# Fitting a minibinder to a Mesorhizobium excisionase family protein

This site posed a mixed chemical problem. Its helices presented leucine, methionine and alanine interspersed with charged residues, while neighbouring loops offered polar side chains and backbone groups. A partner had to cover the greasy surface without stripping water from polar groups it could not satisfy.

The target was an excisionase family DNA-binding protein from Mesorhizobium, and the binder was a 92-residue minibinder that met it with beta strands and loops. All structures and binding outcomes here were predicted by computer rather than measured.

Target sequence: MLALLDQTYAPITADETEAVIAKKAAERLAAVAESDQDITVHVEGAAKIAVPLPAKAVKMMLAVLLAMAERKPVSMIPHEAELTTKQVADFLNVSRPYVCKIIDDGKLKARLVNRHRRVKFSDVLAYEKSSQEDRYDALTEMAKEAKELGLE

Starting binder: DPIKIISGRAKIENGILYIDTKDGRIKIEKKNYSELIIYDKLRFILIKKDNYLYAFLLKKDKNVILAAMVFDPDGKPLKKNIYDFDGKLIKQ

A model of the two together, with the target as the first chain:
Amino acid sequence: MLALLDQTYAPITADETEAVIAKKAAERLAAVAESDQDITVHVEGAAKIAVPLPAKAVKMMLAVLLAMAERKPVSMIPHEAELTTKQVADFLNVSRPYVCKIIDDGKLKARLVNRHRRVKFSDVLAYEKSSQEDRYDALTEMAKEAKELGLE
Amino acid sequence: DPIKIISGRAKIENGILYIDTKDGRIKIEKKNYSELIIYDKLRFILIKKDNYLYAFLLKKDKNVILAAMVFDPDGKPLKKNIYDFDGKLIKQ
């Protein structure tokens, strides 16, 4: 289990066939996810397997399926994961040298593990959230400016 | 200056973003852009390239890019363009 989480955090994008499957699955799962109830999934096959799923996991599954249905990139990274600078660069969609720069500038905390920098995913998320908030404000002001120029 | 903001008529069909510029049509597949909706009304198309984030305000009832902004990865705006409905730059 943990080895799978340590392999890669690269985004996954559905192809057209997977998007069709994901759309159908999302439509069928939507009401169940909104009910906020734990469910049991029964897997068809020679040995029937009952898999309990907490309501939060069902909501996460729906969110992933909706993104796949629209063929949007999806990443799943555990909160406690420690990322290499390459993995951080892939997540933020920037160059690795830029990640090193923001670490050196003190904007992103890192620690050394076996002579390699590691960054907590929670710190990456905090960095991204701060930059998103700044972007939201700027985009809102630009849209307001365009509206004031008569470009609704 | 490597930061060039594109303008033109833009639409999304079958998950592909098309932008019709004076220099030709640009096709951007769904995996290469994302959408941001603010207040359920303002639709922005987001494209990350070379450490920058490009955001385009799409007027969906007219299929035109009304405004664009480029951000560094810290979220700092670097360049802003506002266009009329014909794609002419009217403010920066």

A script chose the substitutions, all of them in the binder. Each design was built on the running best and compared with it.

## P73F

The binder was altered by P73F, and its predicted grip on the target loosened. The loop proline had rested against target V94 and Y98, whereas the phenylalanine variant could not be placed with confidence. Proline is compact and restricts the backbone, so the substitution may have cost the loop its shape, crowded the site, or both. The starting binder remained the running best.

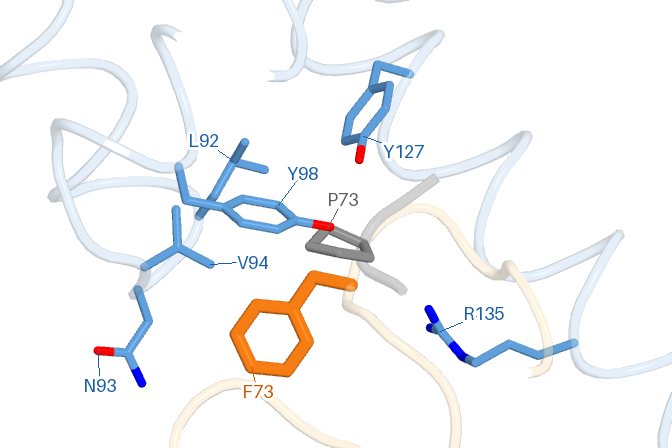
P73F near target V94, Y98 and Y127, with the old side chain in gray, the new one in orange and target residues in blue. Here and below, any dashes link polar atoms that lie close in one sampled model; the discussion ignores those that don't recur across predictions.

## F44V/G75H

F44V/G75H on the target: probable impairment of predicted binding. Binder F44 had reached from strand 5 to target L139 and M142, while loop residue G75 grazed target S131, D134 and R135. No reliable pose emerged afterwards. Valine may have left a hollow, or histidine may have lacked room, but the pairing left the cause open. Neither was kept.

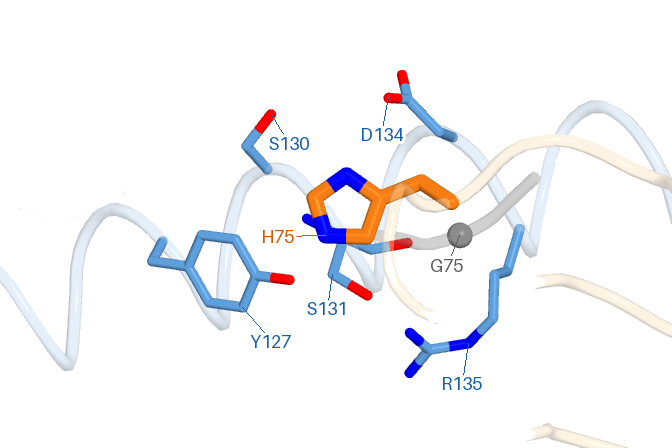
G75H beside target S131, D134 and R135.

## F44W/L66V

F44W/L66V seemed to enhance predicted affinity, and this design became the running best. Binder W44 still lay against target L139 and M142 and added a hydrogen bond to the L139 backbone. On strand 7, V66 met target L151 just as leucine had.

The surroundings shifted too. Binder I38 and Y39 picked up target A143, and Y39 also reached target K144. Meanwhile binder L42 left target A143, binder A55 eased away from target L139, and binder K80 lost its salt bridge to target E145. Tryptophan was an appealing explanation, since it combines a broad ring with an NH donor that phenylalanine lacks, but it was not tested apart from L66V.

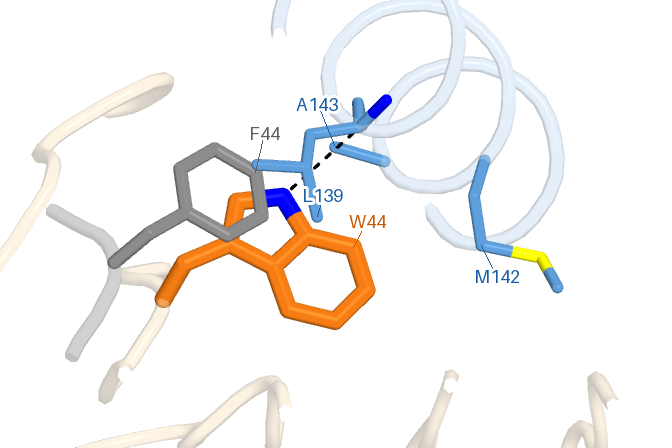
F44W with target L139, M142 and A143.

## L53E/N81T

The binder was altered by L53E/N81T, leaving its modelled grip about as it was. On strand 6, E53 preserved leucine's contact with target R135 and added a salt bridge to it. Binder position 81, on strand 8, only brushed target M142 either way. Elsewhere, binder Y39 lost target K144, and binder K48 lost its hydrogen bond to the target L92 backbone. Those losses, or the cost of desolvating glutamate, may have offset the new charge pair. The running best stood.

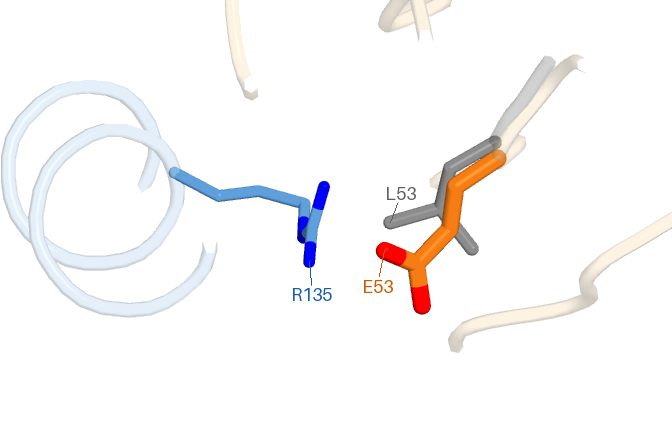
L53E next to target R135.

## A55S

A55S on the target: probable impairment of computed affinity. Both side chains at this strand 6 position made only marginal contact with target L139, although that leucine exchanged binder M69 for binder L36 as a partner. A hydroxyl may have been unwelcome in such nonpolar surroundings, but the direct contacts explained little. Alanine stayed.

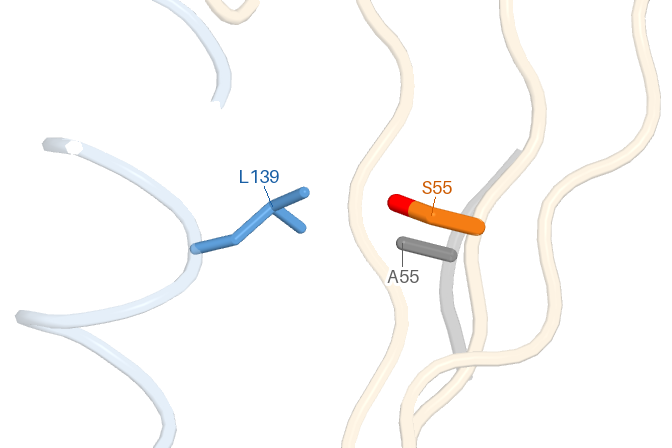
A55S near target L139.

## A67F/G75L

A67F/G75L seemed to diminish predicted affinity sharply. Binder A67, on strand 7, had sat against target M142, and binder G75 had skimmed the target helix around R135. With both enlarged, the complex had no dependable arrangement. Small residues often let a helix approach closely, so crowding at either position was plausible. The pair was discarded.

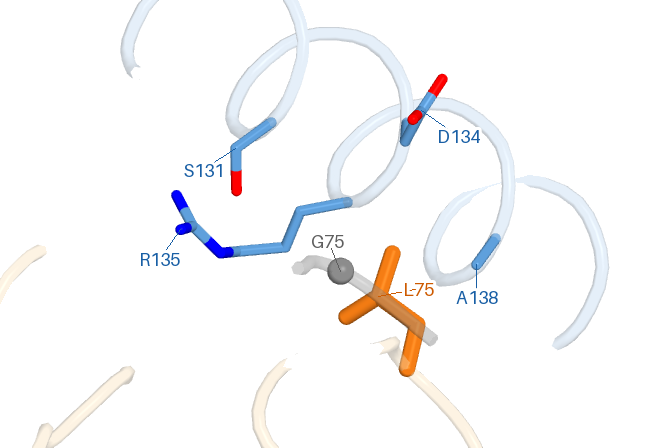
G75L among target S131, D134, R135 and A138.

## M69W

The binder was altered by M69W, and its predicted grip became far looser. The strand 7 methionine had touched target A138, L139 and M142, but the tryptophan variant gave no trustworthy binding mode. A flexible chain can bend between helical side chains, where a rigid double ring probably could not fit despite also being hydrophobic. Methionine was retained.

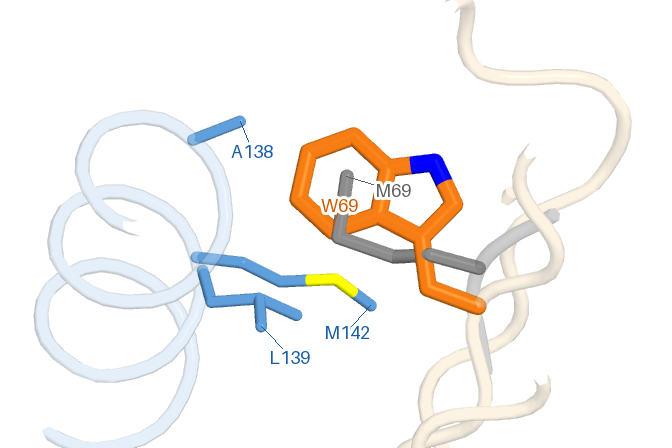
M69W with target A138, L139 and M142.

## L57K

L57K on the target: probable severe impairment of predicted binding. The strand 6 leucine had covered target A143, and with lysine the binder could not be positioned reliably. Alanine's methyl group offers nothing to compensate a charge, so burying lysine there would likely have been costly. The substitution was dropped.

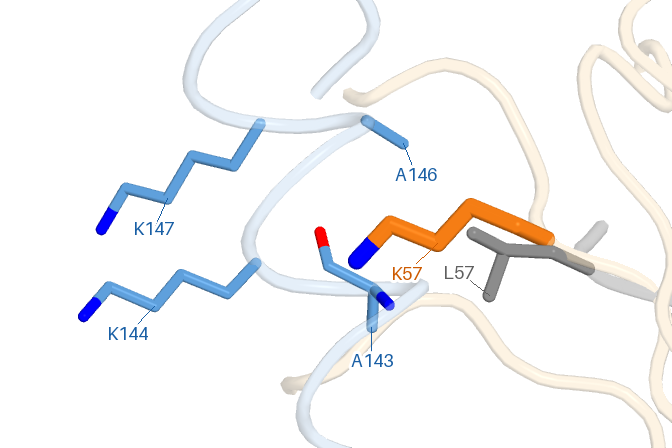
L57K laid onto the earlier design's pose, near target A143, K144, A146 and K147.

## K48I/A68Q

K48I/A68Q seemed to diminish modelled affinity. Binder K48, on strand 5, had hydrogen bonded to the target L92 backbone and leaned on target N93. Isoleucine, which has no side-chain donor, made no lasting contact. Binder position 68, on strand 7, stayed at the fringe of target M142.

Binder L53, P73 and D74 also lost their packing against target R135, V94 and K107, respectively. Removing lysine may have unsettled this side of the interface, though an indirect effect of glutamine could not be excluded. Neither went forward.

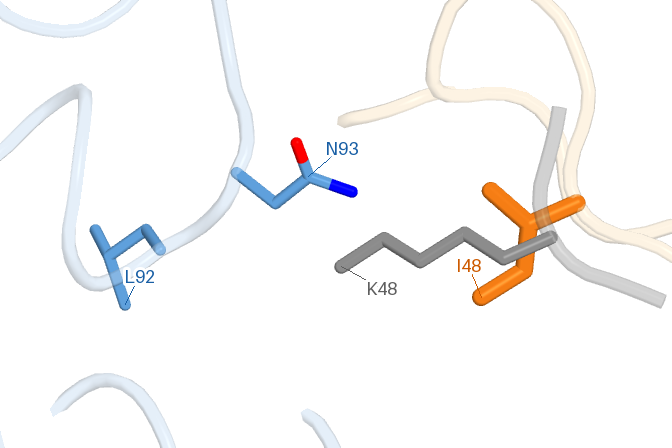
K48I beside target L92 and N93.

## A67D

The binder was altered by A67D, which greatly loosened its computed grip. Alanine's contact with target M142 gave way to a complex too uncertain to interpret. Aspartate adds both size and charge, and either could have disrupted a snug nonpolar fit. Unlike A67F/G75L, this design showed that position 67 was sensitive on its own. The running best was unchanged.

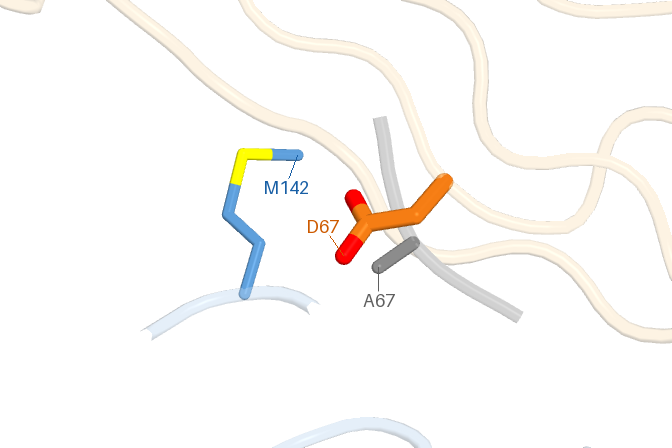
A67D next to target M142.

## D50N/K59N

D50N/K59N on the target: a probable wash for predicted binding. Binder loop position 50 had no persistent target contact in either form. On strand 6, K59 had touched target E152 and hydrogen bonded to its backbone, whereas N59 bonded to the backbone of target L151. Binder K41 and L42 gained contacts with target E152 and K147, respectively. One backbone bond apparently stood in for another at the target's tail. The pair was not adopted.

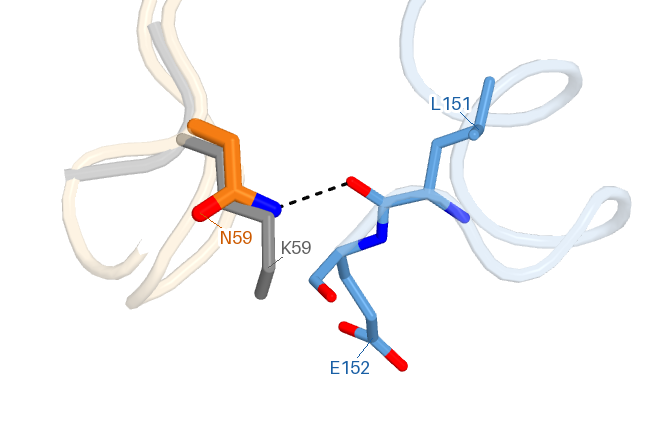
K59N with target L151 and E152.

## L42I

L42I seemed to leave predicted affinity about intact. In the running best this strand 5 leucine lay against target E152, while isoleucine met target A143. Binder I38 moved from target A143 to Y136, and binder Y39 let go of target A143 and K144. The isomer appeared to redistribute packing without a net benefit, and leucine stayed.

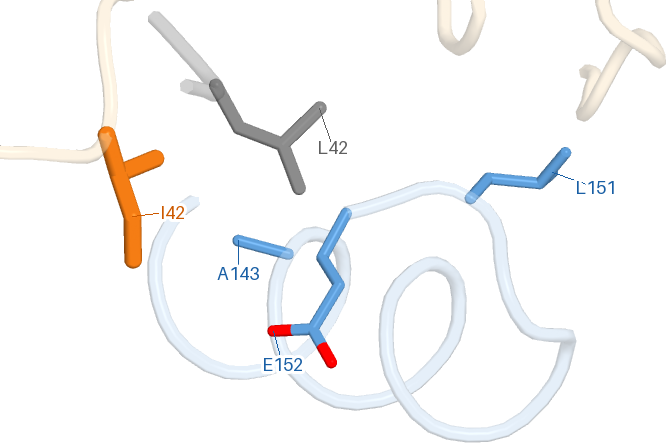
L42I with target A143, L151 and E152.

## L36S/G75W

The binder was altered by L36S/G75W, and its expected grip weakened drastically. Binder L36, on strand 4, had rested on target Y136, but no credible pose remained once it was shortened and G75 was enlarged. Histidine, leucine and now tryptophan at position 75 had all appeared in poorer designs, suggesting little room beside target S131 and R135 or a need for glycine's flexibility. Each came with another substitution, however, so this remained an inference. Both changes were set aside.

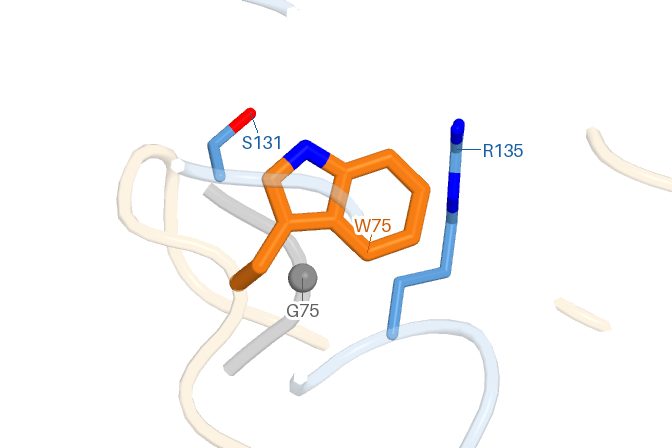
G75W near target S131 and R135.

## N51D

N51D on the target: probable improvement in predicted binding, giving a new running best. Like asparagine, the loop aspartate hydrogen bonded to both the backbone and side chain of target S95. Its packing moved from target V94 to S95 and Y98. A carboxylate can be a strong acceptor for a backbone NH and a serine hydroxyl together, so this substitution may have strengthened existing bonds with almost no change in size.

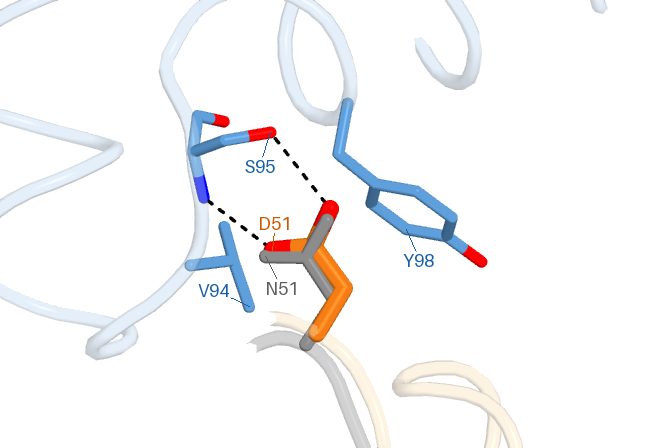
N51D beside target V94, S95 and Y98.

## D74F/K80Y

D74F/K80Y seemed to diminish computed affinity severely. Binder loop residue D74 had hydrogen bonded to target Y98 and Y127 and formed a salt bridge with target K107. Phenylalanine touched all three, plus target I102, but supplied none of those polar bonds. On strand 8, Y80 contacted target M142 as lysine had. Loss of the polar network was the likelier cause, although the substitutions were not separated. Neither was retained.

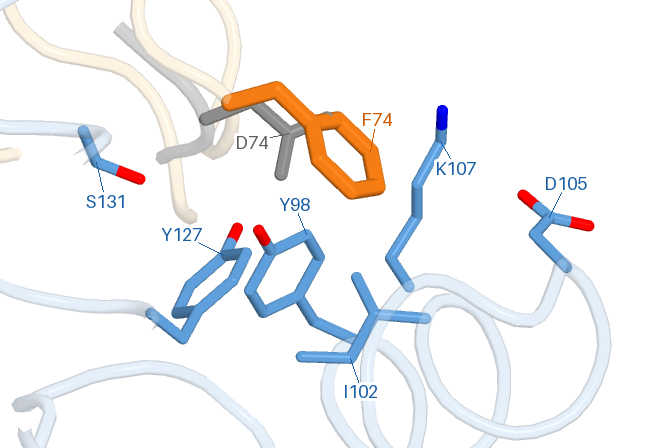
D74F among target Y98, I102, K107 and Y127.

## Y39S/F71L

The binder was altered by Y39S/F71L, and its predicted grip tightened, making this the running best. On strand 4, Y39 had contacted target A143 and K147, while serine had no stable target partner. On strand 7, F71 had spanned target R135, A138 and L139, while leucine kept only R135.

Other residues filled in: binder L36 and L46 gained target L139, and binder L42 gained target K147. Trimming the aromatics may have let the strands settle better against the helix, but neither substitution could be credited alone.

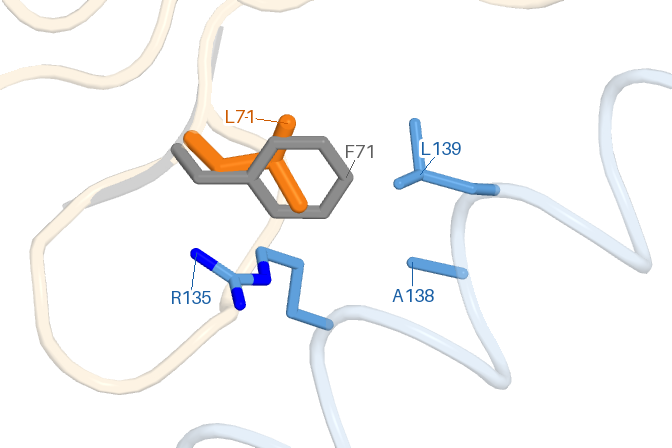
F71L with target R135, A138 and L139.

## L36F/L57V

L36F/L57V on the target: probable major impairment of modelled binding. Binder L36 had covered target Y136 and L139, yet the larger phenylalanine held no consistent contact. Binder V57 lost leucine's contact with target A143 and merely grazed target M142. Binder K80 regained its salt bridge to target E145, but binder W44 lost its hydrogen bond to the target L139 backbone. Both replacements were hydrophobic, which pointed to a mismatch in shape at one or both positions. They were rejected.

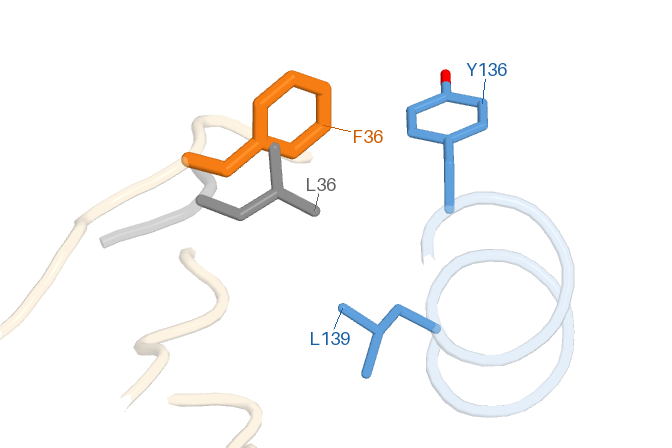
L36F near target Y136 and L139.

## The overall best: Y39S/F44W/N51D/L66V/F71L

The best design carried F44W/L66V, N51D and Y39S/F71L. Its predicted binding was far better than that of the starting binder, and its interface was modelled with confidence.

Final sequence: DPIKIISGRAKIENGILYIDTKDGRIKIEKKNYSELIISDKLRWILIKKDDYLYAFLLKKDKNVIVAAMVLDPDGKPLKKNIYDFDGKLIKQ

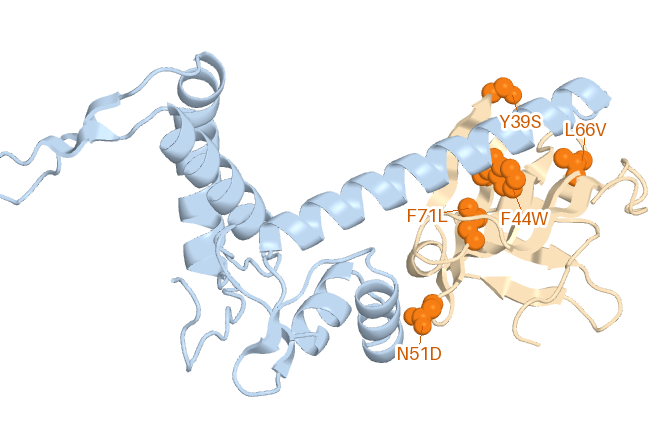
The whole final complex, with the target in pale blue, the binder in pale orange and side chains that differ from the start as orange spheres.

## What this target wanted from a binder

The predictions favored a closely fitted nonpolar face against target L139, M142 and A143. The binder supplied it through leucines at 36, 46 and 57, a flexible M69, small alanines at 55 and 67, and W44 with its hydrogen bond to the target backbone. The smaller S39, V66 and L71 belonged to favored pairs, with their individual contributions unresolved.

Beside that face, the predictions favored specific polar partners: binder D51 for target S95 and, on evidence from paired substitutions, binder D74 for target Y98, K107 and Y127 and binder K48 for the target loop backbone. They also favored keeping binder P73 and probably G75. Binder positions 42, 50, 53, 59 and 81 tolerated the alternatives tried.

The changes to avoid, by these predictions, were charge or polarity in the nonpolar face, bulky rings at binder positions 69 and 73, and probably extra bulk at 67 and 75, reshaping the leucines at 36 and 57, or trading polar bonds for hydrophobic contact.